Substitutions in a minibinder against catechol 2,3-dioxygenase

The target was catechol 2,3-dioxygenase from Sphingomonas, possibly a single domain of it.

Target sequence: MGVIKGIEHVGITVPGIEAAERFFQQAFGAKTLYALIEKGGKSQEGDEMCDKNGLEPGTRIIAMRMMRIADGANVELFEVEGGHGATADAPSHMGIHHFALYVDDLEEAAARFRDAGGTMREGPIELGGKEKGPGNRCWFGVAPWGMQVEFIHLPSPIALDDQASSGPRWLPG

Starting binder: SEEEDERTISRIEALLDLAEAYQRRPGRTNAKNLDRAEAALERLLAKLKDPEKRAEYERLVREAIEALEEIRRQQ

Predicted structure:
Amino acid sequence: MGVIKGIEHVGITVPGIEAAERFFQQAFGAKTLYALIEKGGKSQEGDEMCDKNGLEPGTRIIAMRMMRIADGANVELFEVEGGHGATADAPSHMGIHHFALYVDDLEEAAARFRDAGGTMREGPIELGGKEKGPGNRCWFGVAPWGMQVEFIHLPSPIALDDQASSGPRWLPG
Amino acid sequence: SEEEDERTISRIEALLDLAEAYQRRPGRTNAKNLDRAEAALERLLAKLKDPEKRAEYERLVREAIEALEEIRRQQ
């Protein structure tokens, strides 16, 4: 039960590793930590690799970048060749709806995201219900390749259903 | 300023790279993402202040948008 320490990273398949890496750098200030697979070098492929990674037969991983956003979790970007390749059209598709970044200035985060080529949805949204509080807001955006991101800022406390059992909601340090 | 244009150029170049990635694998995009990429390229191009840089990148952006529109027609 207590062996899980938190989200260490998310993996994201992108249409082009160079474009996505630069977008993450420009929109979020992300830092590239390393690349295990570089174009022009040896790709990862073959039946065993596909089986172990859950990829369709014939899929090749042709590039990979591990990045970090601020002090937070890491992000693993992949460019692949082959596979079925469909891009999710909307958050209602089964799978990851979005991921969220905690920010201390929602408007500045949105401006940087737009300047890097992202699109902001209508907003910002004042949070309601158990998340309601002065200044508590979120704002959805979409990267140029369809990846949905939420910016969230929670300057005011929120109500939890069973805080004694759950502990507090995570907040940056 | 010249620094602002250099940052804008870097962002345009990232989106030009995205357009090239779509050309390599046109099935990895859809109409919404083509719209987003084109709108972003146009928005960033409009921010360039140096006329010589704007003329150079206008040609590159136009070529990329035409390529993206061809992908749309094939789908």
């Amino acid at each position: 039960m207590g062996v899980i320490k938190g989200i260490e990273h998310v993996g994201i398949t992108v249409p082009g590793i160079e474009a996505a890496e630069r977008f993450f750098q420009q929109a979020f200030g992300a830092k590239t930590l390393y690349a295990l697979i570089e174009k022009g070098g040896k790709s990862q492929e073959g039946d065993e690799m596909c089986d172990k990674n859950g990829l369709e037969p014939g899929t090749r991983i042709i590039a990979m970048r591990m990045m970090r956003i601020a002090d937070g979790a890491n992000v693993e970007l992949f460019e692949v060749e082959g596979g079925h390749g469909a891009t999710a059209d909307a958050p209602s598709h089964m799978g990851i709806h979005h991921f969220a970044l905690y920010v201390d200035d929602l408007e500045e985060a949105a401006a940087r995201f737009r300047d890097a080529g992202g699109t902001m949805r209508e907003g910002p949204i004042e949070l309601g219900g158990k998340e309601k509080g002065p200044g508590n807001r979120c704002w959805f955006g979409v990267a140029p390749w369809g990846m949905q991101v939420e910016f969230i800022h929670l300057p005011s406390p929120i109500a939890l259903d069973d805080q004694a059992s759950s502990g507090p909601r995570w907040l940056p340090g | 300023s010249e620094e602002e244009d250099e940052r804008t150029i870097s962002r345009i170049e990232a989106l030009l790279d995205l357009a090239e990635a779509y050309q390599r694998r046109p099935g990895r995009t859809n109409a919404k993402n083509l719209d987003r990429a084109e709108a972003a390229l146009e928005r960033l191009l409009a921010k360039l202040k140096d006329p010589e840089k704007r003329a150079e990148y206008e040609r590159l952006v136009r070529e990329a948008i035409e390529a993206l529109e061809e992908i749309r027609r094939q789908q």

All structures were computed, and each effect came from comparing predicted interfaces, not from measurement.

1. The starting binder served as the template, the best design so far. Its loop residue Asn30, which hydrogen-bonded to the target's Asp89, was changed to Asp. In this binder, the substitution sharply reduced predicted binding. The new carboxylate sat close to Asp89, and repulsion probably outweighed the salt bridge that binder Arg36 gained with the same residue.

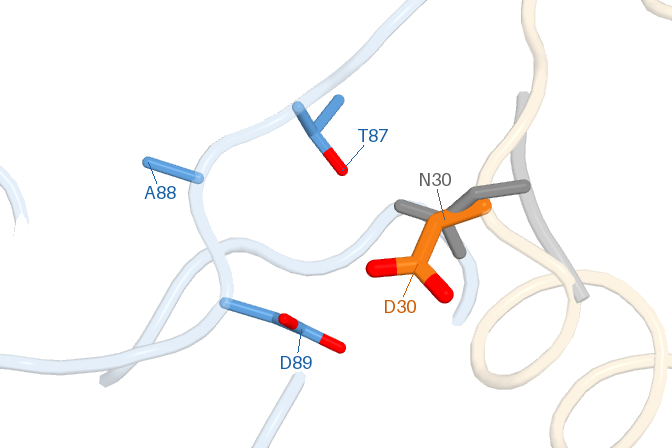
Asn30 to Asp near Thr87, Ala88 and Asp89, with the old side chain gray, the new one orange and target residues blue. Here and below, any dashes link polar atoms that lie close in one sampled model; the text goes by what most predictions agree on, which may be fewer bonds.

2. Ala14 to Leu was paired with Arg28 to Glu. Ala14, in the first helix, rested against target Arg22, while Arg28, in the loop, lay on target Gly85 and made backbone hydrogen bonds with Gly82 and Thr87. With both changes, predicted binding went down steeply. The variant could not be placed reliably, so crowding at position 14 and charge reversal at 28 remained untested explanations.

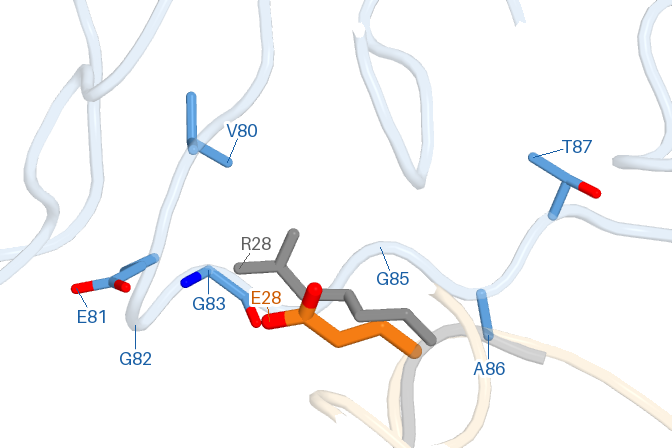
Arg28 to Glu beside the target's Gly82, Gly85 and Thr87.

3. Ser10 to Ala altered a first-helix residue that hydrogen-bonded to target Gln26, with backbone bonds to both Arg22 and Gln26. Modelled binding with this substitution worsened. Alanine only grazed Gln26, and binder Arg28 shifted along the target's glycine-rich loop. The serine hydroxyl probably helped secure this end of the helix.

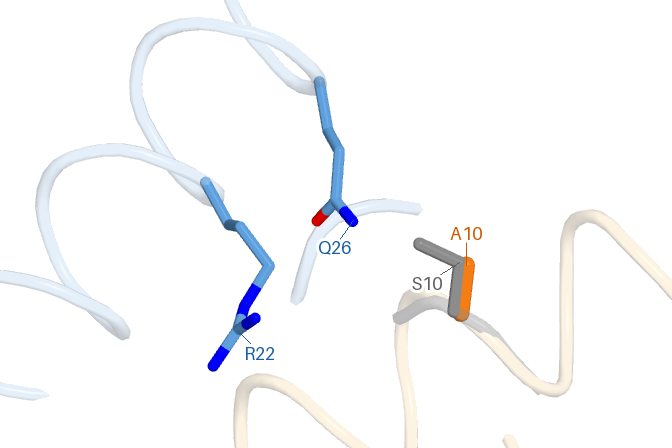
Ser10 to Ala with the target's Arg22 and Gln26.

4. Arg28 to Leu, made alone, replaced the residue that reached target Gly82, Gly85 and Thr87. The prediction was that binding would be compromised. Leucine settled on target Pro15 instead, and that nonpolar contact apparently could not replace a long side chain donating hydrogen bonds to exposed backbone.

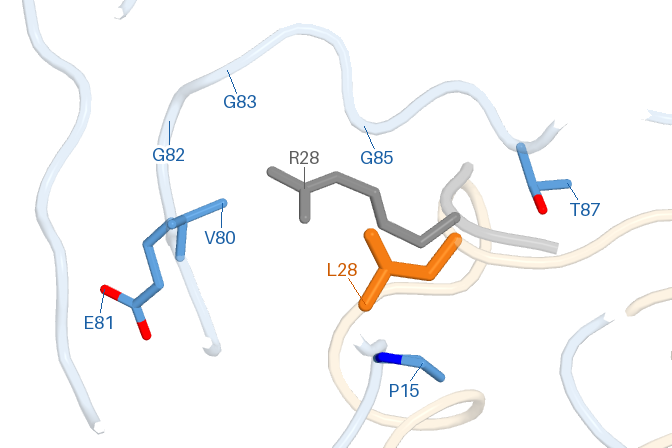
Arg28 to Leu among the target's Pro15, Gly82, Gly85 and Thr87.

5. Leu18 to Ile and Ala21 to Ser were combined in the first helix, where Leu18 packed against target Pro15 and Pro144, and Ala21 brushed Pro15 and Gly16. When evaluated, the pair hurt computed binding badly. No dependable arrangement of the complex emerged. Branching near the backbone or added polarity might have spoiled the fit against the prolines, but the effects could not be separated.

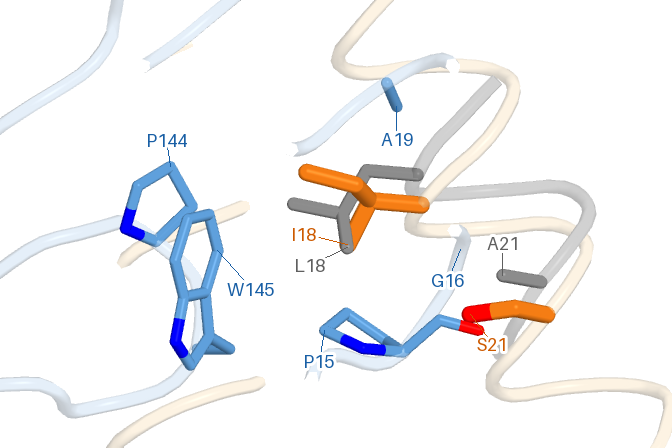
Leu18 to Ile and Ala21 to Ser near the target's Pro15, Gly16 and Pro144.

6. Arg28 to Tyr came with Asn33 to Ser. Arg28 held the target's glycine-rich loop, and Asn33, in the second helix, packed on target Trp145 and hydrogen-bonded to the backbone of Trp145 and Gly146. The template was predicted to remain by far the better binder. Tyrosine lay on target Pro15 and bonded to the Val80 backbone, while serine just reached Pro144. Losing the original hydrogen bonds at either site could have been responsible.

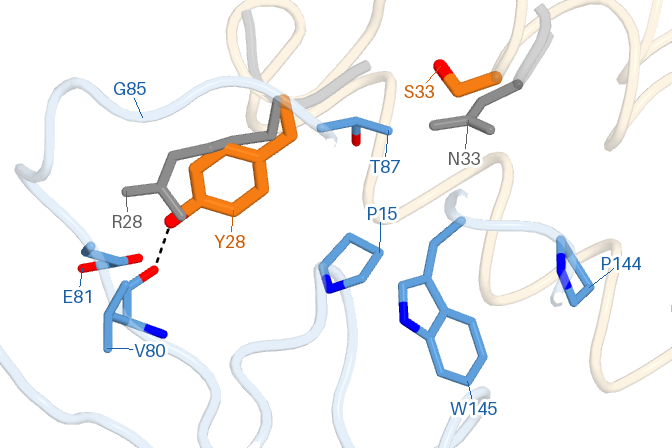
Arg28 to Tyr and Asn33 to Ser with the target's Pro15, Val80, Pro144 and Trp145.

7. Ala40 to Arg and Leu44 to Phe both lay in the second helix, where Ala40 sat against target Gly117 and Leu44 skimmed Asp115. Together they greatly reduced predicted binding. The binder's position became uncertain. An alanine facing a glycine suggested little room for arginine, although the phenylalanine might also have contributed.

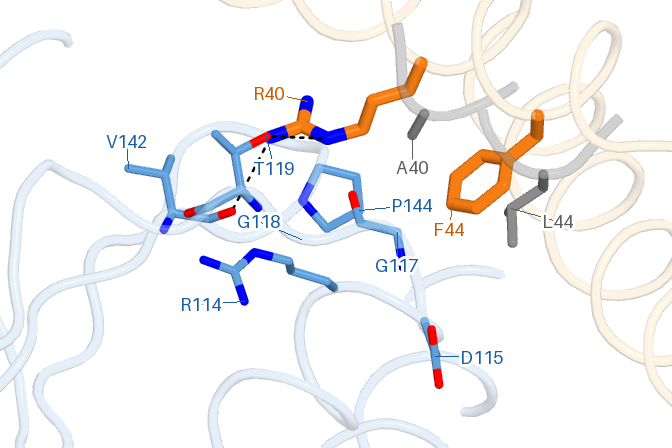
Ala40 to Arg and Leu44 to Phe near the target's Arg114, Asp115 and Gly117.

8. Arg43 to His changed a second-helix residue that packed along target Arg114, despite their like charges, and hydrogen-bonded to the backbone of Arg114 and Gly118. With histidine there, computed binding went far down. The ring made only glancing contact with Arg114 and Asp115. It was probably too short to reach the backbone, and new bonds from binder Arg28 and Asn30 did not compensate.

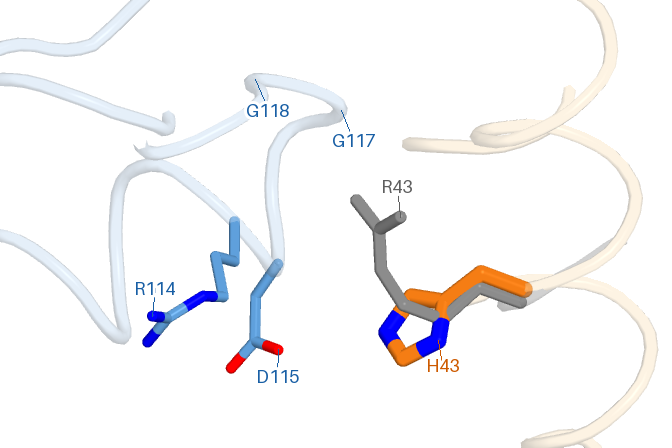
Arg43 to His with the target's Arg114, Asp115 and Gly118.

9. Arg36 to Ile was combined with Leu44 to Phe. Arg36, in the second helix, packed on target Val142 near the like-charged Arg121, and Leu44 lightly touched Asp115. Predicted binding with this pair worsened greatly. No trustworthy placement was found, so contacts offered no explanation. Phe44 had also appeared in variant 7, but was never tested alone.

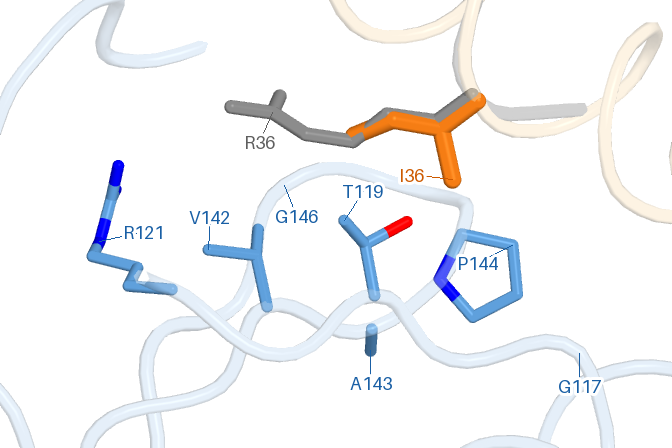
Arg36 to Ile, overlaid on the template's pose, near the target's Arg121 and Val142.

10. Lys47 to Met replaced a second-helix residue that formed a salt bridge with target Asp115. By the prediction, binding would be essentially untouched. Methionine hardly met Asp115, suggesting that the salt bridge, probably exposed to water at the rim, contributed little. The template kept its lysine.

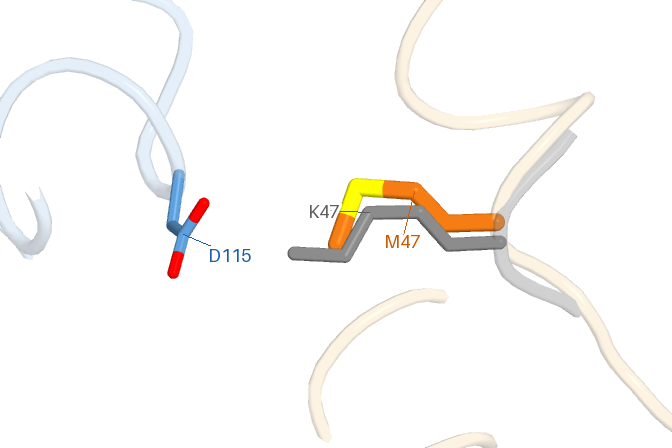
Lys47 to Met beside the target's Asp115.

11. Leu18 to Met and Ala21 to Val revisited the residues facing target Pro15, with Leu18 also packed on Pro144. The combination hurt modelled binding severely. Methionine spread across target Pro15, Ala19, Pro144 and Trp145, and valine met Pro15, but binder Arg25 lost its packing on target Glu79. Broader contact was no benefit here, perhaps because the altered shapes disturbed the neighbouring loop.

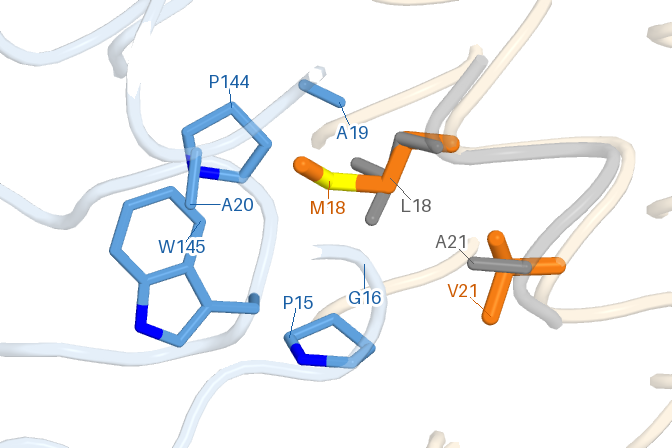
Leu18 to Met and Ala21 to Val with the target's Pro15, Ala19, Pro144 and Trp145.

12. Arg28 to Lys and Asn33 to Tyr replaced the residues bonded, respectively, to the target's glycine-rich loop and its Trp145 and Gly146 backbone. The template was expected to be much the better binder. The complex was too uncertain for contacts to be read. Lysine kept the charge but not arginine's broad hydrogen-bonding group, and tyrosine was far bulkier than asparagine; either might have mattered.

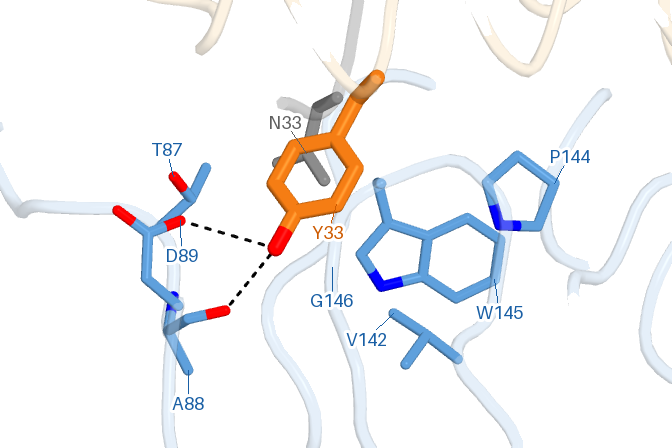
Asn33 to Tyr near the target's Pro144, Trp145 and Gly146.

13. Arg25 to Val altered a loop residue that formed salt bridges with target Glu79 and Glu81, packed on Glu79 and hydrogen-bonded to the Pro15 backbone. In this binder, the substitution strongly reduced predicted binding. Valine made no lasting contact, and binder Arg11 slipped off target Gln26. Although binder Leu15 and Tyr22 gained packing, the acidic patch had lost a partner, which was the likely cost.

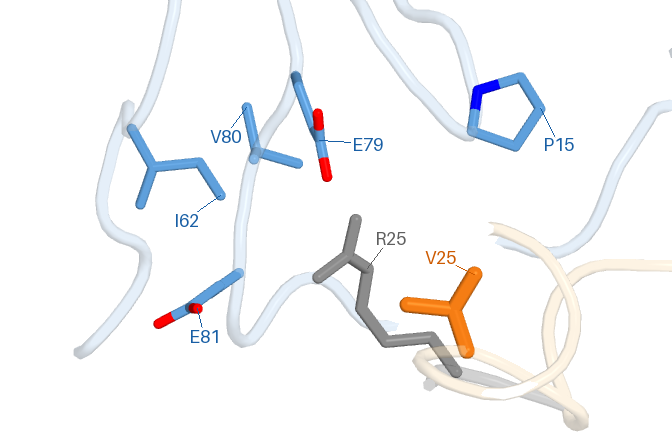
Arg25 to Val with the target's Pro15, Glu79 and Glu81.

14. Arg28 to Phe was paired with Asn33 to Ser, again changing the contacts with target Gly82, Gly85 and Thr87 and with Trp145 and Gly146. Predicted binding went down heavily. Phenylalanine packed on target Pro15 and Val80, and serine held Trp145 but missed Gly146. Like leucine and tyrosine, the ring had turned toward Pro15, apparently a poor exchange, though serine's share was unknown.

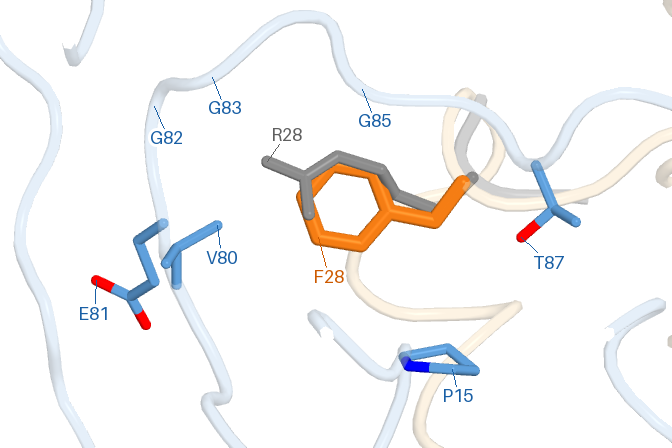
Arg28 to Phe among the target's Pro15, Val80, Gly82 and Gly85.

15. Ala14 to Thr, made alone, enlarged the first-helix residue resting on target Arg22. Computed binding with this substitution improved, and the variant became the template. Threonine packed against target Ala19 and Arg22 and hydrogen-bonded to Arg22 and Gln26. A compact side chain with both a methyl and a hydroxyl seemed to suit this partly polar site. Elsewhere, binder Leu15 gained target Gly117, Arg28 moved toward target His84 and Gly85, and Asn30 released target Asp89, so that last bond looked dispensable.

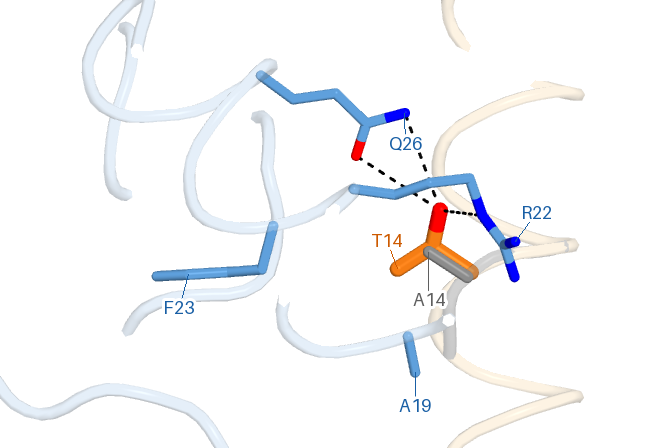
Ala14 to Thr with the target's Ala19, Arg22 and Gln26.

16. On the Thr14 template, Ala37 to Val in the second helix was combined with Glu52 to Ala in the third; neither original residue touched the target steadily. The prediction was that binding would be improved, and both substitutions were kept. Valine packed on target Pro144, plausibly filling a nonpolar gap, while Ala52 stayed clear of the interface. Neither was tested alone, so the gain belonged to the pair.

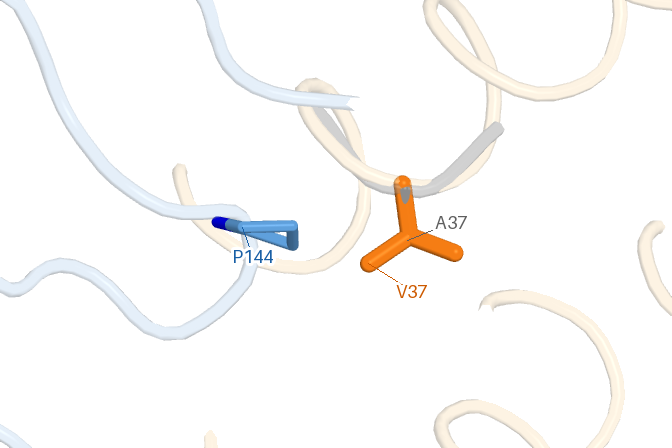
Ala37 to Val beside the target's Pro144.

The best design overall carried Ala14 to Thr, Ala37 to Val and Glu52 to Ala. It was predicted to bind better than the starting binder, with a confidently modelled interface.

Final binder: SEEEDERTISRIETLLDLAEAYQRRPGRTNAKNLDRVEAALERLLAKLKDPAKRAEYERLVREAIEALEEIRRQQ

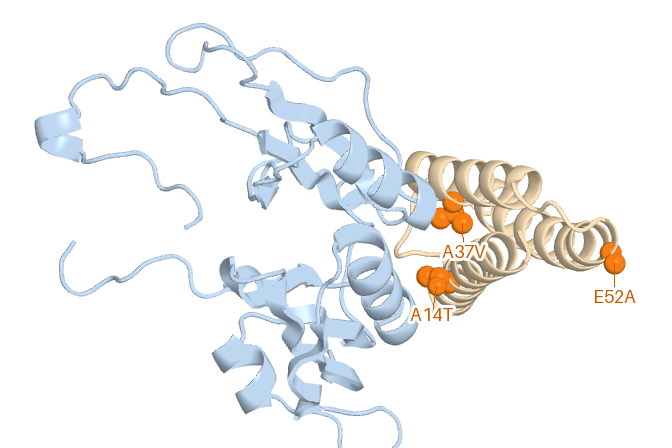
The whole final complex, with the target pale blue, the binder pale orange and the side chains that differ from the start as orange spheres.

For this target, the predictions favored a closely fitted nonpolar center surrounded by hydrogen bonds and salt bridges. Binder Leu15, Leu18, Ala21, Tyr22 and Val37 covered the target's Pro15, Pro144 and Trp145. Small hydroxyl-bearing residues at binder positions 10 and 14 suited target Gln26 and Arg22. Arginine was preferred at 25, facing target Glu79 and Glu81, and at 28 and 43, where it reached target backbone. Binder Asn33, Arg36 and Ala40 seemed worth keeping, though they were changed only in pairs, whereas position 47 tolerated losing its charge.

The predictions disfavored an acid at binder position 30 beside target Asp89, shorter or nonpolar replacements for the arginines at 25, 28 and 43, and the paired reshaping of positions 18 and 21, even when it added contact.